# A nanobody against an IrrE N-terminal-like domain

The target, a bacterial IrrE N-terminal-like domain-containing protein: MKQPPPIFDADFGVVDMYSNMWDATFARPPSRRGSIFIRIDLEQDERRFALAREMLSALITSKHGRALGLPDLLLPNLRESAEYFARHLLIPEALLDAYRVNGGKKRGFADRFQIPPQIAAVRWAD

The starting nanobody: QVQLQESGGGLVQAGGSLRLSCAVSGSGFFIYYLDWYRQAPGKQRELVASLFLDGDTEYADSVKGRFTITRDNAKNTVYLQMNSLKPEDTAVYYCHAVAVRGEYSVEQYDYWGQGTQVTVSS

The predicted pose of the binder on its target:
Amino acid sequence: MKQPPPIFDADFGVVDMYSNMWDATFARPPSRRGSIFIRIDLEQDERRFALAREMLSALITSKHGRALGLPDLLLPNLRESAEYFARHLLIPEALLDAYRVNGGKKRGFADRFQIPPQIAAVRWAD
Amino acid sequence: QVQLQESGGGLVQAGGSLRLSCAVSGSGFFIYYLDWYRQAPGKQRELVASLFLDGDTEYADSVKGRFTITRDNAKNTVYLQMNSLKPEDTAVYYCHAVAVRGEYSVEQYDYWGQGTQVTVSS
């Protein structure tokens, strides 16, 4: 992949964690970049979704996110917002449209995009 | 809940060494920063050393080069190695942790131990 434009003010670290409680979480120390903590033993599809959903926390706590008012907008419903963000980040509308135009069916959708089946079902209905 | 238990304090002669330990226990949390603070009689509590999860450390100028903060992830324990101790280091030392307690949150919580006394005689 070509080097993407930087999410400069949403930069974050990714750190493996041992946990039996959560797939992922996020923390931002004062004056440092945030870090996404991902449970070390997740399957690939679970890891992709967990990482993507925690990226919203990196965005809303960033300089740009705060300047845009994202904390006030998104924190009241953070779970729903983070899962919506993740589904659309991993499966952008253009890619979903292309999959359907090329004969893709709901039955193969989760495997094609390597996301958990329950999340794929929600995205399909979006 | 998070529980922090300090140990390793005591009486030591100037020039000596001590190692403080902070054992972290409890459930429903993930600790991502650990600090040591100290408070001498009649003074404000001051930050001594910080350990960030990425491995970075920061030290108060008064202890830099003499104190080292380290972590054992397997034991959920943080250490403060204190070398070349001075009478001015006499204080109650407190472990301080910052934690998250759930997914889908940007909230962070502070936890404090009960403290351990370090006394450095001249």

The site combined target strands bearing Met17, Thr25, Ala27 and Phe37, loops bearing Trp22, Pro29 and Arg32, and a helical face including Arg53, Thr61, Leu75 and Arg79. The binder's CDR1 and CDR2 loops lay against the strands and loops, while CDR3 reached the helices. Numbering is sequential along each chain, not by an antibody scheme.

All structures and binding outcomes were computed, with no experiment behind them. Each candidate was made from, and compared with, the best design so far, called the parent sequence.

## The two flanks of CDR3

When it came to phenylalanine in place of Val106, predicted binding got worse. Valine had rested against the target's Ser57, Thr61 and Leu75. The candidate could not be placed reliably, so crowding by the ring was only a possible explanation.

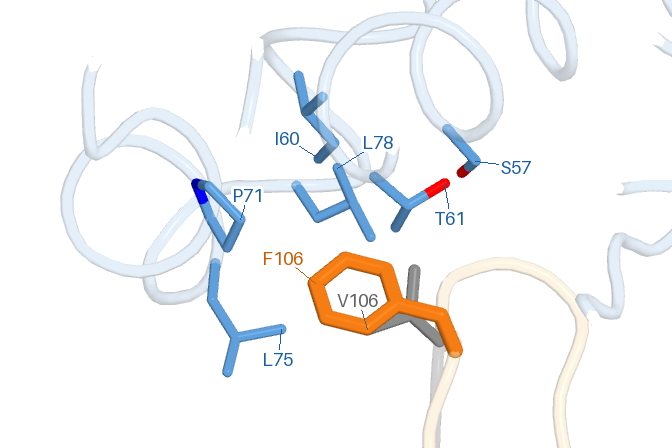
Phenylalanine in place of Val106 near target Ser57, Thr61 and Leu75, with the old side chain gray, the new one orange and target residues blue. Here and below, any dashes link polar atoms that lie close in one sampled model; a bond that most other predictions lack is treated as absent in the text.

The binder with aspartate in place of Val98 was expected to bind far more avidly, and became the parent sequence. Valine had made no lasting contact, and aspartate only grazed the target's Pro30, which hardly explained the gain. Elsewhere, the binder's Phe52 and Leu53 reached target Phe37 and Val15 respectively, suggesting an indirect effect.

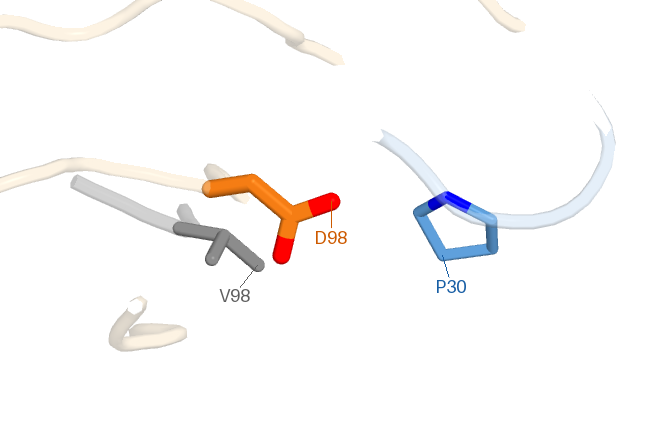
Aspartate in place of Val98, with target Pro30.

## Around the target's Trp22 and Arg53

With serine in place of Gly102 and arginine in place of Glu103, the modelled complex seemed far more loosely bound. Glycine's backbone hydrogen bond to target Thr25 disappeared. Arginine paired with target Asp23, but put a positive charge beside Arg53, glutamate's former salt-bridge partner. Either mutation could have been costly.

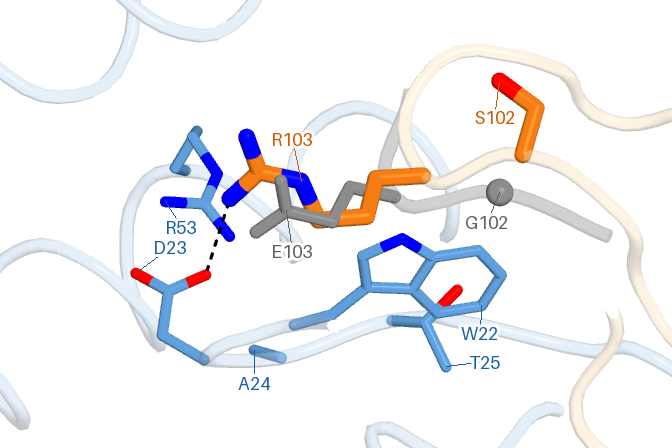
Serine in place of Gly102 and arginine in place of Glu103, with target Trp22, Asp23, Thr25 and Arg53.

Benchmarked against the parent sequence, the candidate with phenylalanine in place of Glu103 and lysine in place of Ser105 ranked far lower for predicted binding. Serine had only skimmed the target's Phe26 and Leu78. No dependable arrangement emerged, although phenylalanine could not have preserved glutamate's salt bridge to target Arg53.

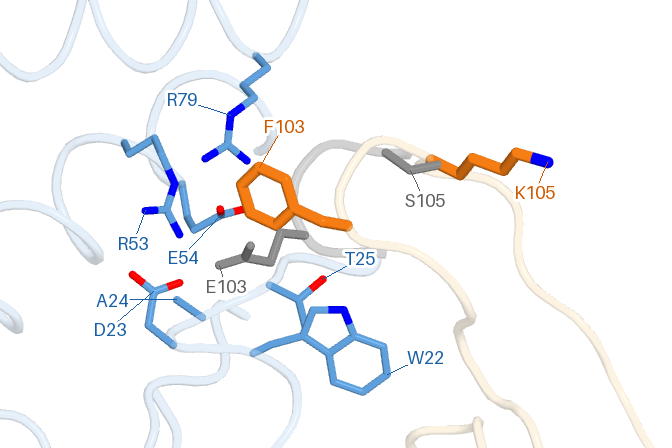
Phenylalanine in place of Glu103 and lysine in place of Ser105, with target Trp22, Arg53, Glu54 and Arg79.

For leucine in place of Phe30 together with arginine in place of Glu103, predicted binding was lower. Leucine kept the target's Met17 and Phe37 but lost Trp22 and Thr25, and arginine again sat near target Arg53. Every loss of Glu103 had accompanied a decline, suggesting that its charge mattered, though it was never changed alone.

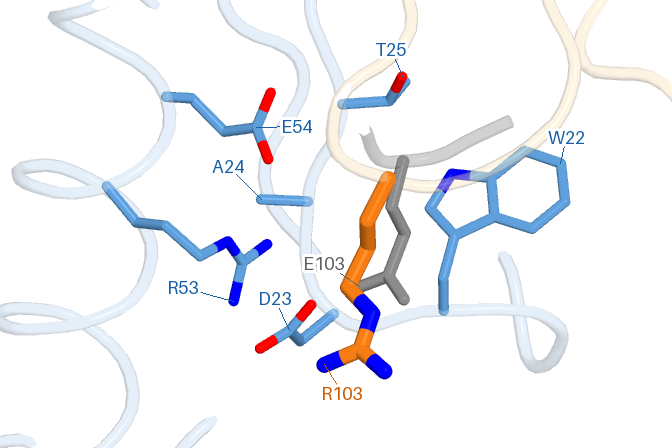
Arginine in place of Glu103, with target Trp22, Asp23, Arg53 and Glu54.

Against the target, the form with tryptophan in place of Phe29 and histidine in place of Tyr32 performed far worse in the prediction. Position 29 remained peripheral, trading a glancing contact with target Trp22 for one with Met21. Histidine retained target Ala27 and Phe37 but lost Pro29, perhaps because its smaller, more polar ring covered this nonpolar patch less well.

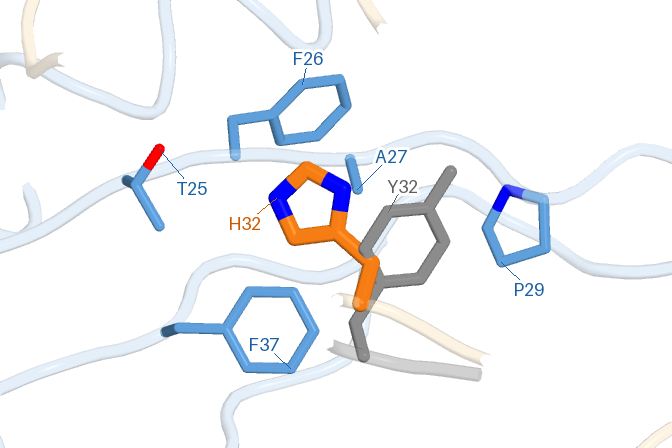
Histidine in place of Tyr32, with target Ala27, Pro29 and Phe37.

When it came to lysine in place of Val100 and tryptophan in place of Tyr104, computed binding improved, and both were carried forward. Valine had touched only target Thr25, whereas lysine stretched along Trp22, Thr25, Phe26 and Ala27 and hydrogen-bonded to the Phe26 backbone. Tryptophan gave up tyrosine's hydrogen bonds to target Arg53 and Glu83 but still lay against both, and against Arg79. Lysine's reach was a plausible benefit, though neither mutation was isolated.

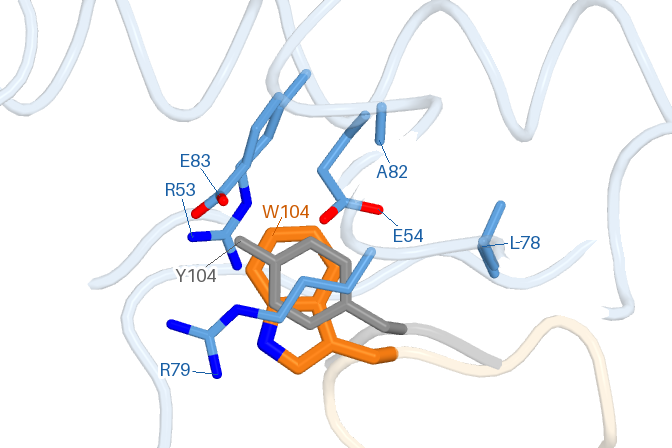
Tryptophan in place of Tyr104, with target Arg53, Arg79, Ala82 and Glu83.

## The helical face and the Pro29–Arg32 loop

The binder with glutamate in place of Ser50 and tryptophan in place of Val106 was expected to bind far less avidly. Serine had been just within reach of target Arg32, yet glutamate found no stable partner despite its complementary charge. Tryptophan kept target Leu75 but lost Thr61, so added bulk bought no added contact.

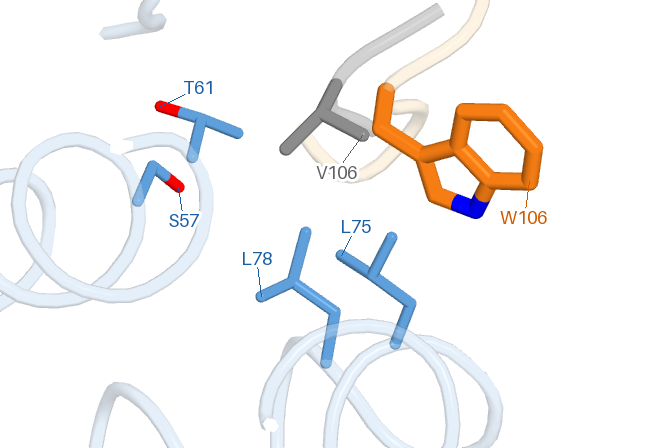
Tryptophan in place of Val106, with target Ser57, Thr61, Leu75 and Leu78.

With glutamine in place of Tyr33 and phenylalanine in place of Val106, the predicted complex seemed more loosely bound. Tyrosine had lain against target Pro29 and Arg32 and hydrogen-bonded to the latter, while glutamine merely brushed Pro29 and Pro30. Phenylalanine spread beyond valine's contacts to target Phe26, Ser57, Ile60 and Leu78, but the binder shifted and its Phe52 left Val15 and Phe37. The ring may have fitted only at the expense of other contacts.

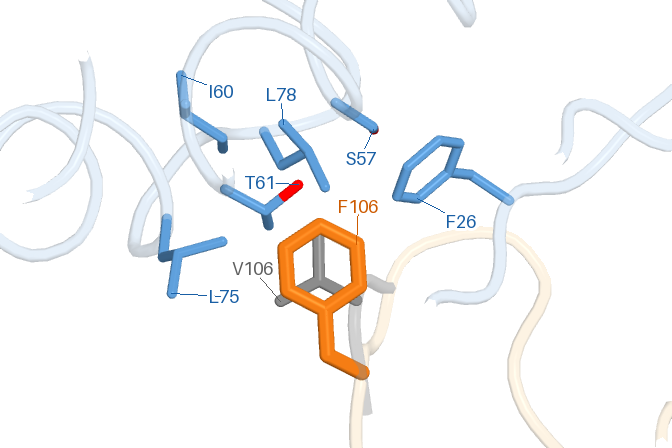
Phenylalanine in place of Val106, with target Phe26, Ser57, Ile60, Thr61, Leu75 and Leu78.

Benchmarked against the parent sequence, the candidate with glutamate in place of Arg101 ranked about equally for predicted binding and was not retained. Both side chains only grazed target Trp22, which probably explained why reversing the charge mattered so little.

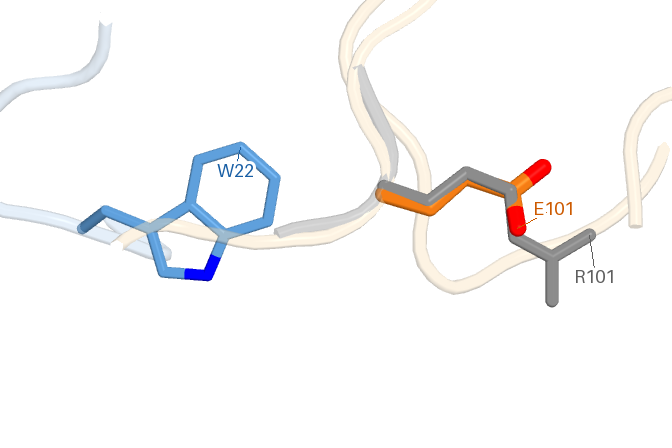
Glutamate in place of Arg101, with target Trp22.

For threonine in place of Lys100 with aspartate in place of Trp104, computed binding was far lower. The model offered no trustworthy placement. Both replacements were much smaller, and presumably could not reproduce lysine's run along the target strand or tryptophan's cover of target Arg53 and Arg79.

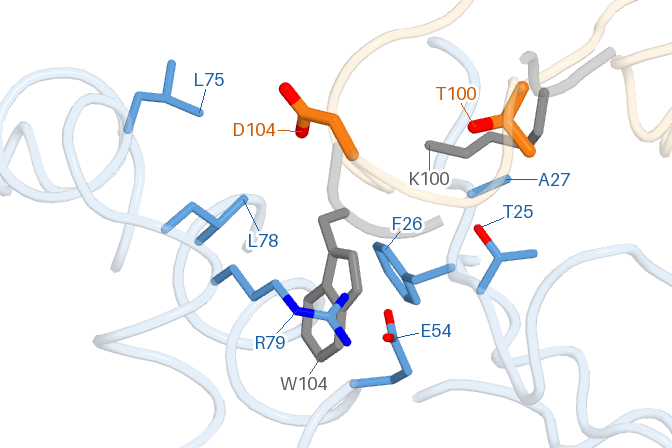
Threonine in place of Lys100 and aspartate in place of Trp104, with target Thr25, Phe26, Ala27 and Arg79.

Against the target, the form with phenylalanine in place of Gln108 was predicted to perform about on a par with the parent sequence, which stayed. A hydrogen bond to the backbone of target Arg28 gave way to ring contacts with Pro29 and Pro30, apparently an even exchange.

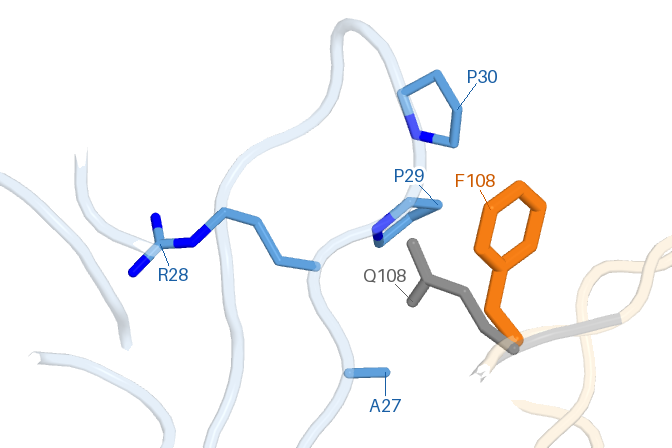
Phenylalanine in place of Gln108, with target Arg28, Pro29 and Pro30.

When it came to valine in place of Leu53 and tyrosine in place of Gln108, predicted binding got better, and this became the parent sequence. Valine kept target Phe37 but lost Val15. Tyrosine left the target's Arg28 backbone for Pro29 and Pro30, whose rings suit an aromatic partner. Phenylalanine had made those same contacts without benefit, however, so the source of the gain remained unclear.

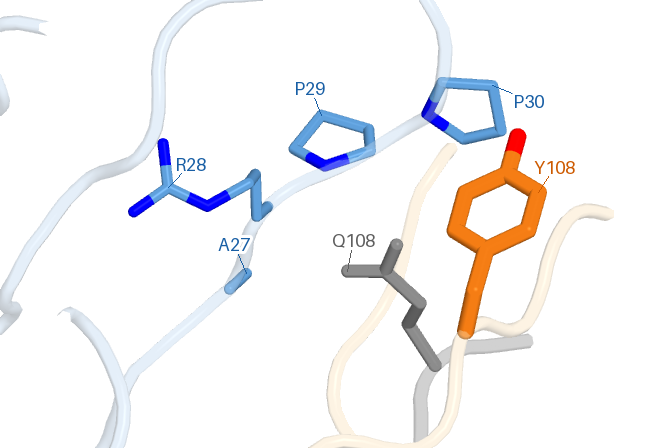
Tyrosine in place of Gln108, with target Arg28, Pro29 and Pro30.

## The Phe37 patch and the target's arginines

The binder with arginine in place of both Phe30 and Lys100 was expected to bind far less avidly. Its position on the target was unresolved. A charge was probably ill suited to phenylalanine's hydrophobic setting among target Met17, Trp22 and Phe37, though arginine might also have fitted the strand less well than lysine.

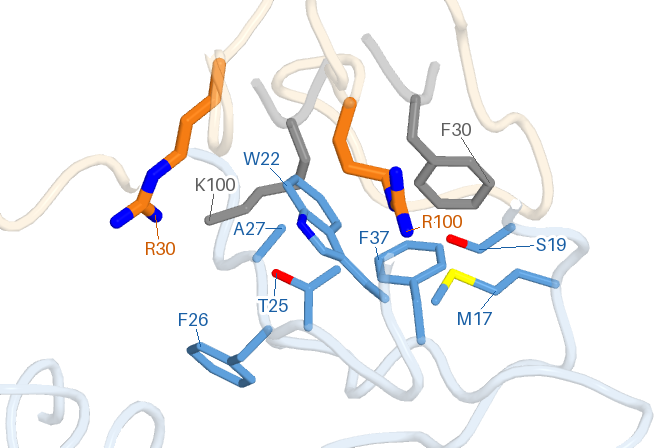
Arginine in place of Phe30 and Lys100, with target Met17, Trp22, Phe26 and Phe37.

With tryptophan in place of Asp35 and glutamine in place of Val106, the modelled complex seemed far more loosely bound. In the parent sequence, the binder's Asp35 and Asp98 both formed salt bridges with target Arg32, and Ser50 hydrogen-bonded to it. All these links vanished, and tryptophan made no persistent contact. Glutamine also lost target Thr61, keeping Leu75. The Asp98 bridge offered a possible explanation for that residue's earlier benefit.

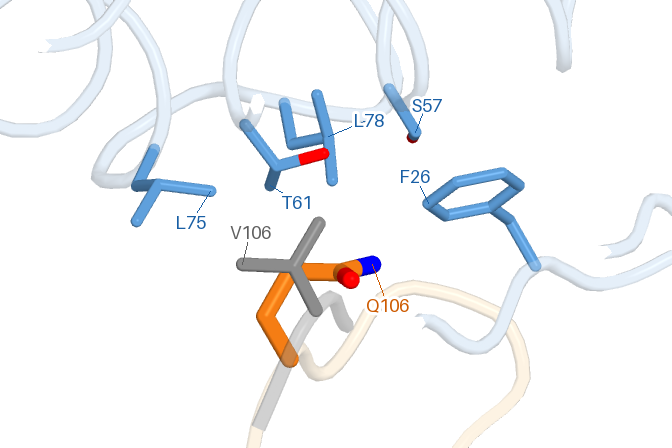
Glutamine in place of Val106, with target Ser57, Thr61 and Leu75.

Benchmarked against the parent sequence, the candidate with glutamine in place of Trp104 ranked lower for predicted binding. Glutamine still met target Arg53 and Arg79 and added a hydrogen bond to Glu54. That bond apparently could not replace a broad aromatic face beside the arginines.

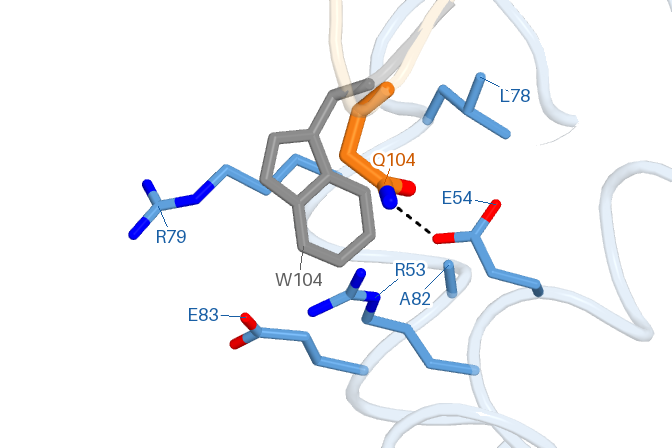
Glutamine in place of Trp104, with target Arg53, Glu54 and Arg79.

For serine in place of Phe52, predicted binding was lower. The ring had covered target Val15 and Phe37, whereas serine held no contact, suggesting that this patch needed hydrophobic bulk.

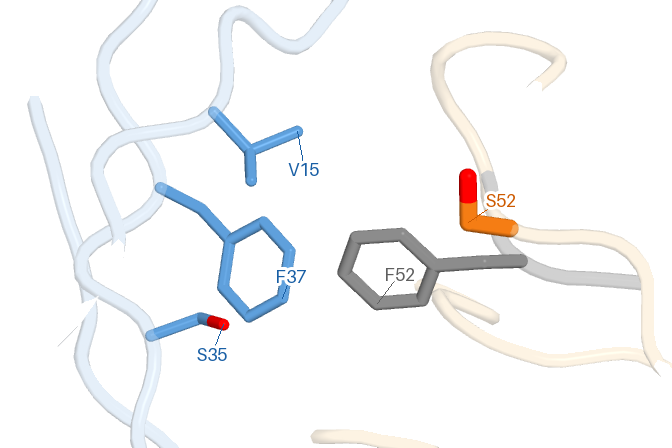
Serine in place of Phe52, with target Val15, Ser35 and Phe37.

Against the target, the form with alanine in place of Val53 and phenylalanine in place of Trp104 performed far worse in the prediction. Alanine reduced valine's contact with target Phe37 to a light touch. Phenylalanine retained target Arg53 and Arg79 and added Ala82. The contacts did not account for so large a drop or show which mutation caused it.

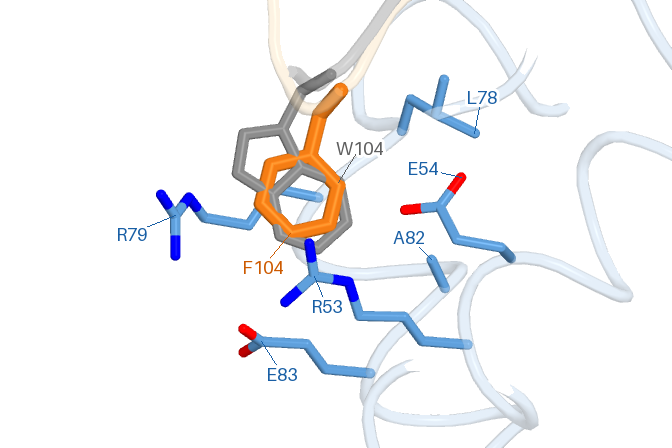
Phenylalanine in place of Trp104, with target Arg53, Arg79 and Ala82.

## The interface as a whole

The best design overall carried Val53, Asp98, Lys100, Trp104 and Tyr108: QVQLQESGGGLVQAGGSLRLSCAVSGSGFFIYYLDWYRQAPGKQRELVASLFVDGDTEYADSVKGRFTITRDNAKNTVYLQMNSLKPEDTAVYYCHADAKRGEWSVEYYDYWGQGTQVTVSS

Its interface was modelled with confidence, and its predicted binding ranked far above that of the starting nanobody.

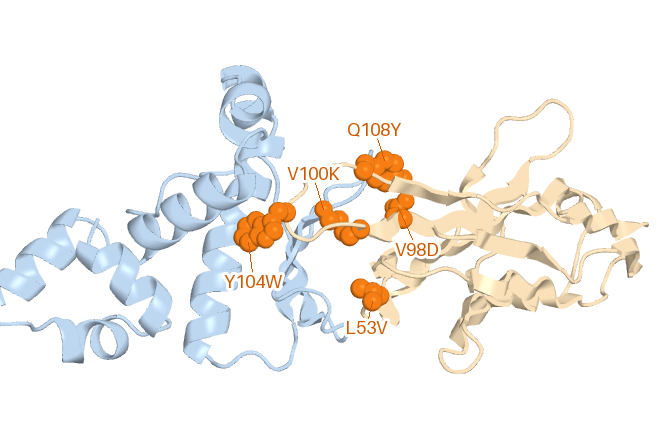
The final complex, with the target pale blue, the binder pale orange and side chains that differ from the start as orange spheres.

The predictions favored aromatic residues at binder positions 30, 32 and 52, with valine at 53, around the target's Phe37. They favored acidic partners for its arginines: Asp35 and Asp98 at Arg32, supported by Tyr33 and Ser50, and Glu103 at Arg53. Along CDR3, the preferred set was a long lysine at 100 and glycine at 102 against the strand, tryptophan at 104 beside target Arg53 and Arg79, and compact valine at 106 against Thr61 and Leu75. Position 101 tolerated charge reversal, and 108 accepted an aromatic ring.

The predictions disfavored larger residues at 106, positive charge near target Arg53, and small or polar replacements for the contacting aromatics. Several of these preferences rested on paired mutations, and so were less certain than those for Asp98, Phe52, Trp104 and Val106, each of which was tested alone.